Student: A phenylalanine on one of the target's strands has several binder side chains gathered around it. The target is a DUF4262 domain-containing protein from Gammaproteobacteria, and the design is a 69-residue minibinder.

Target: MSDVMGKVEDDIKKHGWHVLSVFSKDAPSFSYSIGFTETLDHPEIIMSGLDTSLMHSLINDIGQLIRNGQRFTNNQLSEEVIKGYPVKFSKISELNKEEYLRAAVSIYSIEKFDALQCIWPDKEGKFQEESNTAQEVLS

Starting binder: MKIFIPVSPKIYKLMEKDLEKLVKEELEGIVIILQSYDENGNIYYEIEAFSEKDADKVRALVEKFEAEN

How do they meet?

Tutor: That residue is target Phe23, and the binder's first helix lies against it. The binder's second strand pairs with the target backbone at Val19, Ser21 and Phe23. All structures and binding effects here are computed predictions, not measurements. Each step mutates the best design so far, called the parent.

Student: Val23, in the binder's first helix, rests on target Phe23, and its backbone hydrogen-bonds to Lys25. Is V23A tolerated without loss of affinity?

Tutor: Yes, predicted affinity is about unchanged. Alanine only grazes those residues, so valine's extra bulk seems dispensable. After a tie, the parent stays.

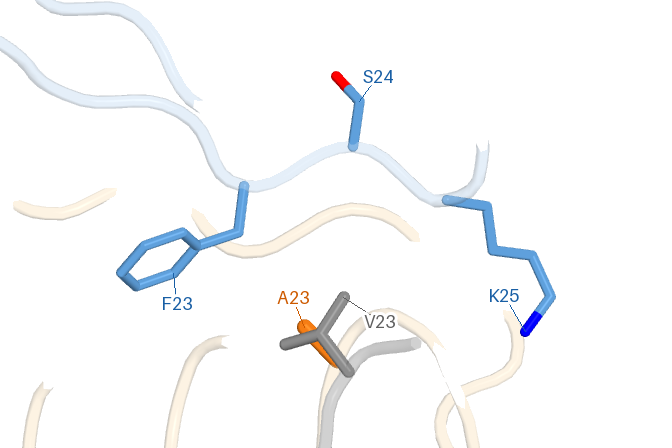
V23A with target Phe23, Ser24 and Lys25, showing the old side chain in gray, the new in orange and target residues in blue. The close-ups each come from a single predicted structure, whose polar contacts are dashed; only those that persist from model to model count as bonds in the text.

Student: Binder Lys2, in a loop, has no steady target contact. Does K2R enhance binding?

Tutor: No, modelled binding is essentially unaltered. Arginine reaches target Met1 and Val4, but those contacts apparently add little.

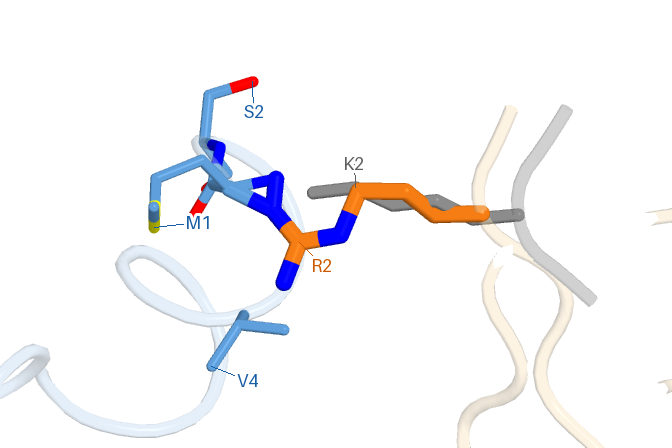
K2R with target Met1, Ser2 and Val4.

Student: Tyr12, in the binder's first helix, hydrogen-bonds to target Thr52 and lies against it and Ser53. Does Y12E lose affinity?

Tutor: Yes, predicted affinity falls. Glutamate hardly reaches either residue, and the binder's second strand loses packing against target Ser21 and Phe23. A charged side chain may be a poor substitute for the ring's nonpolar bulk.

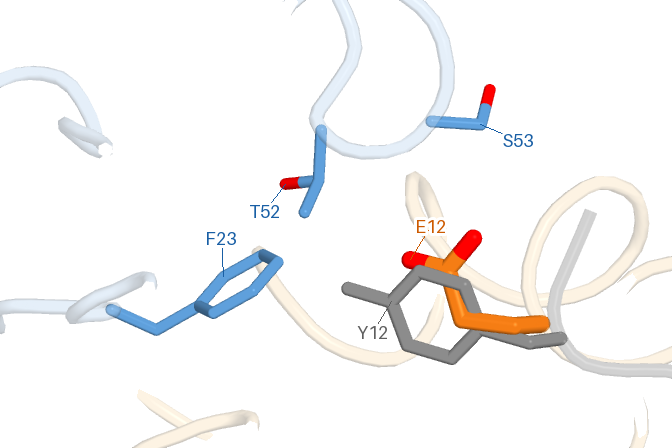
Y12E with target Phe23, Thr52 and Ser53.

Student: Glu48, on the binder's third strand, touches target Val4. Is E48V something I'd regret ordering?

Tutor: No, it is predicted to improve binding, and it joins the parent. Valine keeps the Val4 contact, and binder Lys2 now touches Val4 too. A nonpolar side chain probably suits this hydrophobic neighbor better than a carboxylate, which is costly to shield from water.

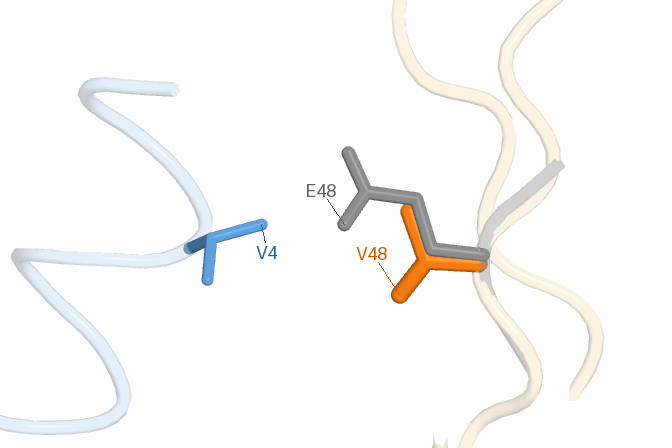
E48V beside target Val4.

Student: Binder Glu46, on the same strand, forms a salt bridge with target Lys7. In deciding what to keep, should I expect E46Q to bind worse than the parent?

Tutor: No, expect about the same. Glutamine gives up the salt bridge but lies against Lys7, suggesting that the charge pairing brings little net benefit.

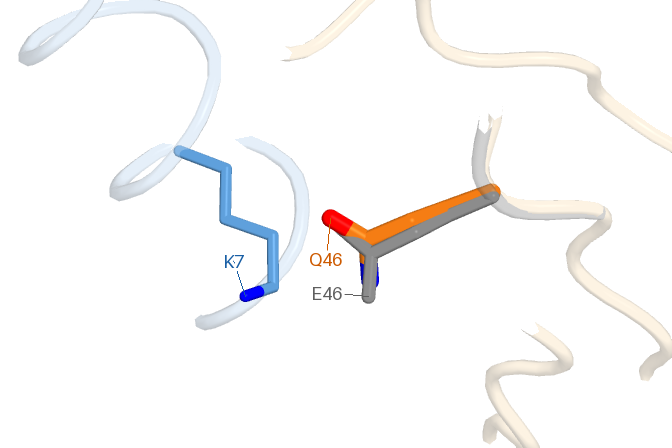
E46Q beside target Lys7.

Student: Glu16, in the binder's first helix, hydrogen-bonds to the backbones and side chains of target Thr52 and Ser53, but sits against the like-charged Asp51. Quick check on E16H: gain, loss or wash?

Tutor: A large predicted loss. Histidine touches and hydrogen-bonds to Asp51, but the bonds to Thr52 and Ser53 vanish. That network probably outweighs any relief from charge repulsion, and a new bond from binder Glu20 to target Ser29 does not make up for it.

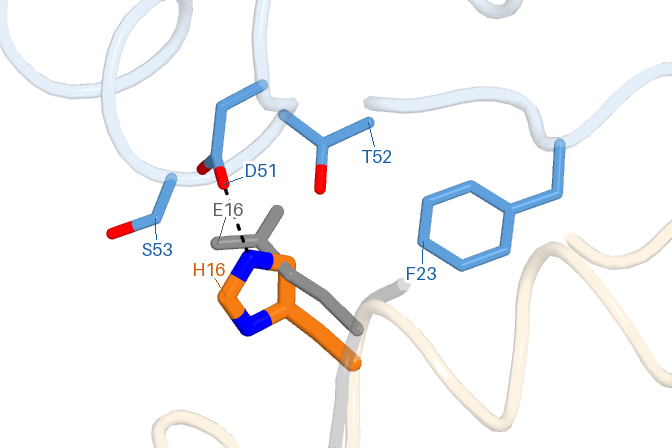
E16H with target Phe23, Asp51, Thr52 and Ser53.

Student: Binder Glu20, a helical turn along, leans on target Phe23. Is E20T tolerated?

Tutor: Yes, with computed affinity about level. Threonine still meets Phe23, as binder Tyr12 now does, while binder Lys24 loses its bonds to the target backbone. Touching the ring evidently does not require glutamate.

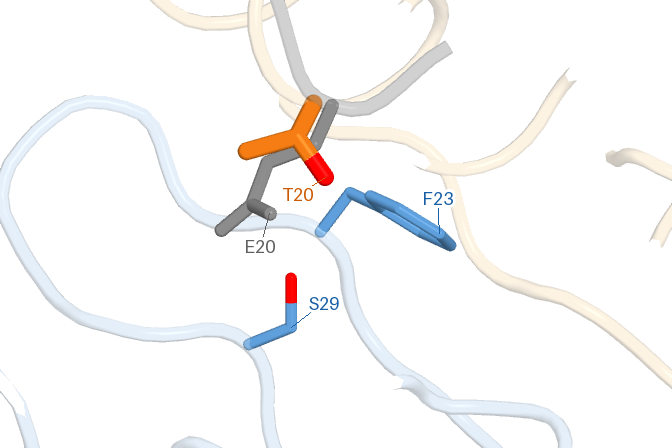
E20T with target Phe23 and Ser29.

Student: In the parent, that helical Lys24 bonds to the backbone of target Ser24 and Ala27. It also touches target Lys25 and bonds to it through its own backbone. Does K24F enhance binding?

Tutor: No, predicted binding is much the same. Phenylalanine keeps the Lys25 contacts but drops the other bonds, and binder Ile30 leaves target Val22. The lost contacts appear to matter little.

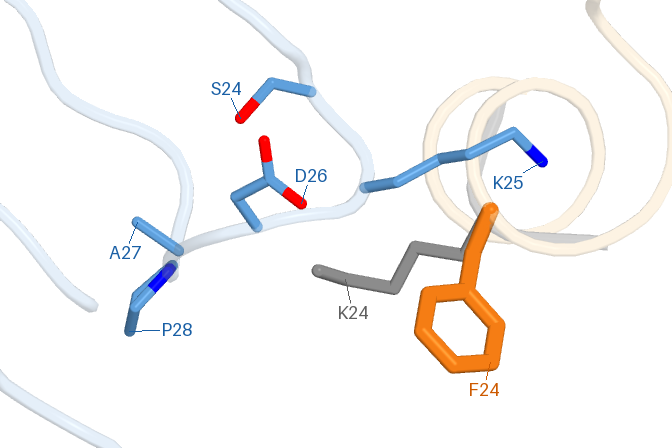
K24F with target residues Ser24 through Pro28.

Student: Back to binder Tyr12, with its hydrogen bond to target Thr52. Does Y12I lose affinity?

Tutor: No, affinity is predicted to hold. Isoleucine has no lasting target contact, and binder Glu16 trades its Ser53 contacts for packing against target Phe23 and Thr52. The tyrosine's hydrogen bond thus looks optional, at least with a bulky nonpolar replacement.

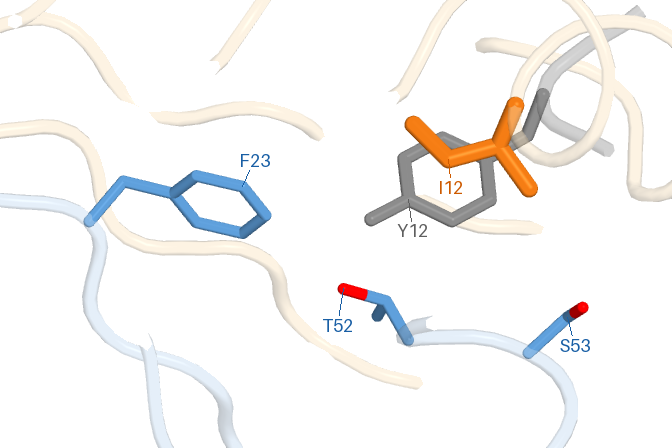
Y12I with target Phe23, Thr52 and Ser53.

Student: Would I regret ordering E20K, which reverses the charge where binder Glu20 meets target Phe23?

Tutor: Not really; expected binding is unchanged. Lysine also rests on the ring, though binder Glu16 and Lys24 shed some contacts. Since glutamate, threonine and lysine all serve, charge seems unimportant here.

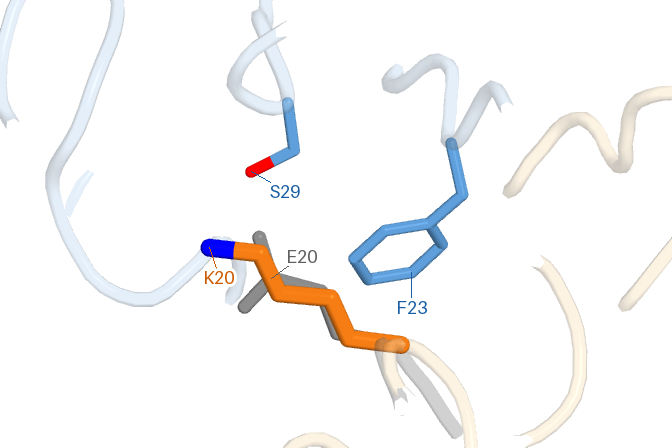
E20K with target Phe23 and Ser29.

Student: Y12S puts a small hydroxyl-bearing residue in place of the binder tyrosine that bonds to target Thr52. Should it bind worse than the parent?

Tutor: Yes, it is predicted to be worse. Serine makes no steady target contact, binder Glu16 shifts its packing, and binder Lys24 loses its bonds to the target backbone. Isoleucine also lacks target contact yet is tolerated, so direct contacts don't explain the difference. Perhaps nonpolar bulk here helps seat the helix.

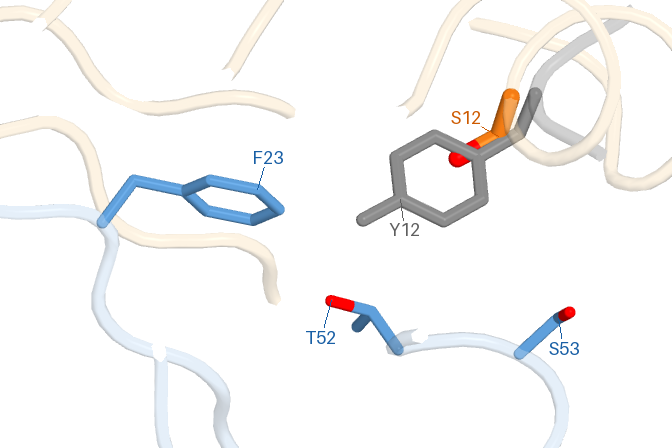
Y12S with target Phe23, Thr52 and Ser53.

Student: K24R keeps the charge of binder Lys24, which contacts target Ser24, Lys25 and Ala27. Gain, loss or wash?

Tutor: A computed wash. Arginine retains only the bond from its backbone to Lys25, and binder Ile30 again leaves target Val22. As with phenylalanine, the surviving bond needs no particular side chain, which may explain the tolerance.

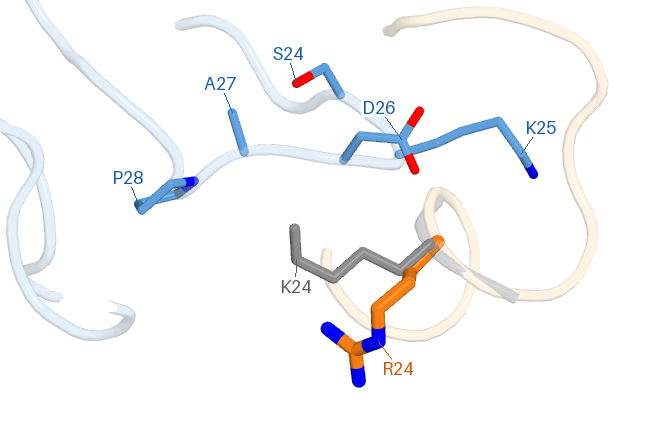
K24R with target residues Ser24 through Pro28.

Student: Ile33, on the binder's second strand, pairs backbone to backbone with target Ser21 and packs against both Ser21 and Phe23. Is I33V tolerated without loss of affinity?

Tutor: Yes, and predicted affinity even improves, so the parent now carries I33V/E48V. Valine preserves the pairing and the Phe23 contact but no longer presses on Ser21, and binder Ile30 comes off target Val22. No added contact explains the gain; possibly the smaller side chain, still well suited to a strand, fits with less crowding.

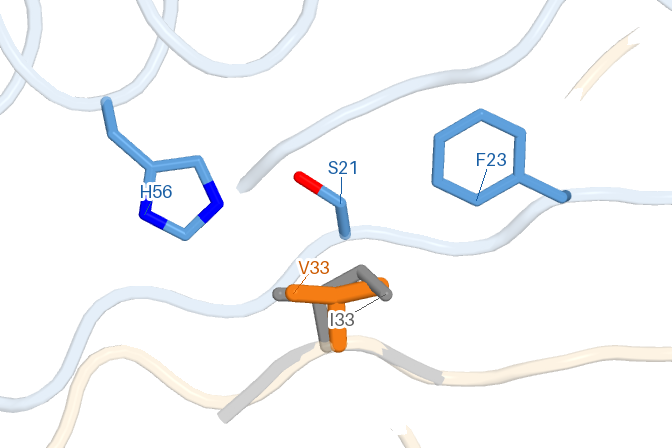
I33V with target Ser21, Phe23 and His56.

Student: Next door, binder Leu34 nestles against target Lys7, His18 and Leu20. Does L34A enhance binding?

Tutor: No, it reduces modelled binding. Alanine merely brushes target His18, Val19 and Leu20. Leucine probably fills a space between the target's helix and strand that a methyl group cannot.

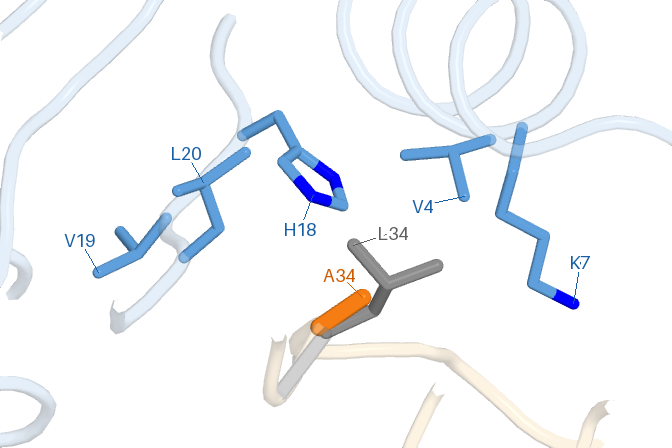
L34A with target Val4, Lys7, His18, Val19 and Leu20.

Student: Phe4, on the binder's first strand, covers target Asp3, Val4 and Lys7. Does F4Y lose affinity?

Tutor: No, predicted affinity is preserved. Tyrosine keeps those contacts and adds a hydrogen bond to the Val4 backbone, while binder Lys2 reaches target Met1. The new bond may only repay the cost of taking the hydroxyl out of water.

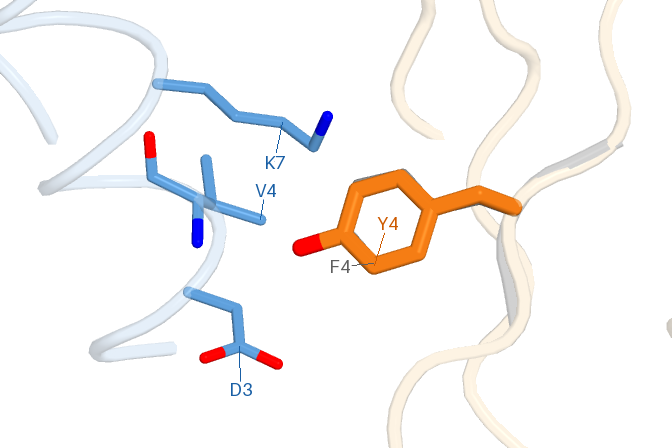
F4Y with target Asp3, Val4 and Lys7.

Student: Is E16Y an order I'd regret? It replaces the binder glutamate that bonds to target Thr52 and Ser53 beside Asp51.

Tutor: Probably; predicted binding gets far worse. Like histidine, tyrosine touches and bonds to Asp51 while abandoning Thr52 and Ser53. Binder Lys13 also leaves target Ser53, and binder Lys17 loses a salt bridge to Asp51. New links elsewhere, to target Asp3 and His56, don't compensate. Both rings likely fail to replace a carboxylate that accepts several hydrogen bonds at once.

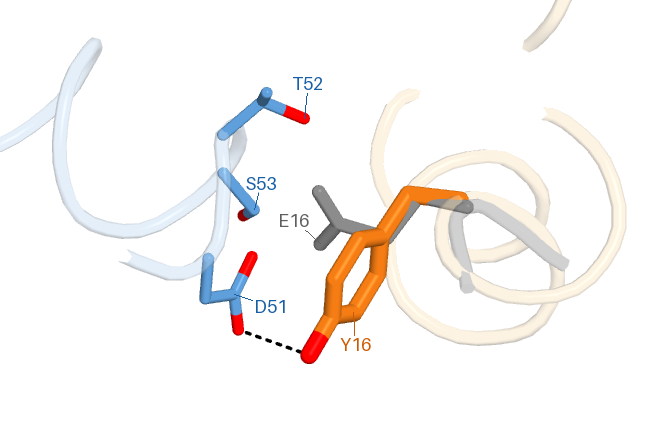
E16Y with target Asp51, Thr52 and Ser53.

Student: Binder Glu28, in a loop, scarcely reaches target Lys25. Should E28R bind worse than the parent?

Tutor: No, the prediction is about the same. Arginine finds no stable partner on the target, so this position is probably too peripheral for its charge to count.

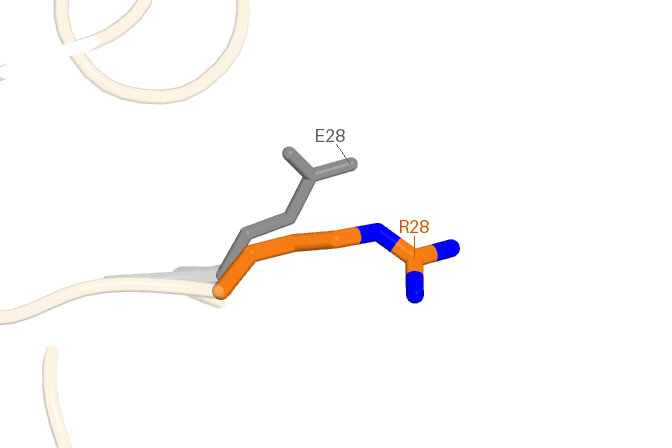
E28R, with no target residue near enough to draw.

Student: Val31, on the binder's second strand, pairs with the backbone of target Phe23. Is V31L a gain, loss or wash?

Tutor: A predicted wash. Leucine keeps the same pairing, and its extra bulk apparently neither helps nor interferes.

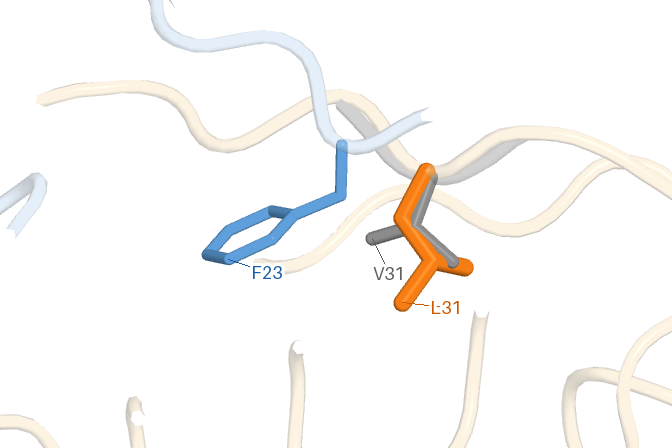
V31L beside target Phe23.

Student: Which design comes out best overall?

Tutor: The I33V/E48V variant. It is predicted to bind far better than the start, and its interface is modelled with confidence.

Final binder: MKIFIPVSPKIYKLMEKDLEKLVKEELEGIVIVLQSYDENGNIYYEIVAFSEKDADKVRALVEKFEAEN

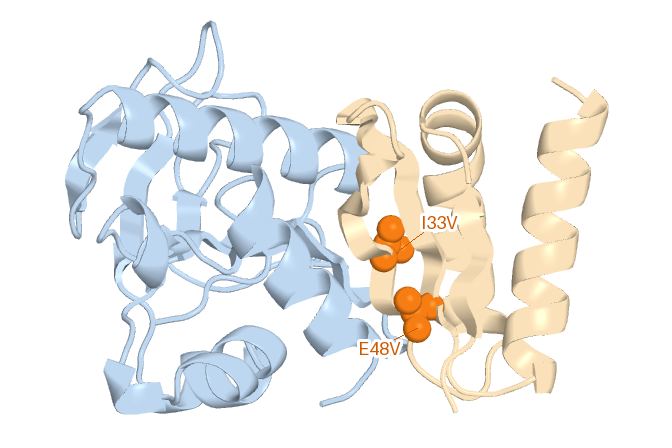
The whole final complex, with the target pale blue, the binder pale orange and the I33V/E48V side chains as orange spheres.

Student: So what does this target want from a binder?

Tutor: The predictions favor a strand that pairs with target Val19, Ser21 and Phe23 through binder positions 35, 33 and 31. Side-chain size matters along it: valine does better than isoleucine at 33, while at 34 leucine does better than alanine against target Lys7, His18 and Leu20. Opposite target Val4, they favor nonpolar valine over glutamate at binder position 48.

On the binder's helix, they favor glutamate at 16, bonding to target Thr52 and Ser53 despite the neighboring acid, and a bulky residue such as tyrosine or isoleucine at 12. Binder positions 2, 4, 20, 23, 24, 28, 31 and 46 accept the mutations tried with no clear predicted gain. The changes to avoid are glutamate or serine at 12, alanine at 34 and, above all, histidine or tyrosine in place of Glu16.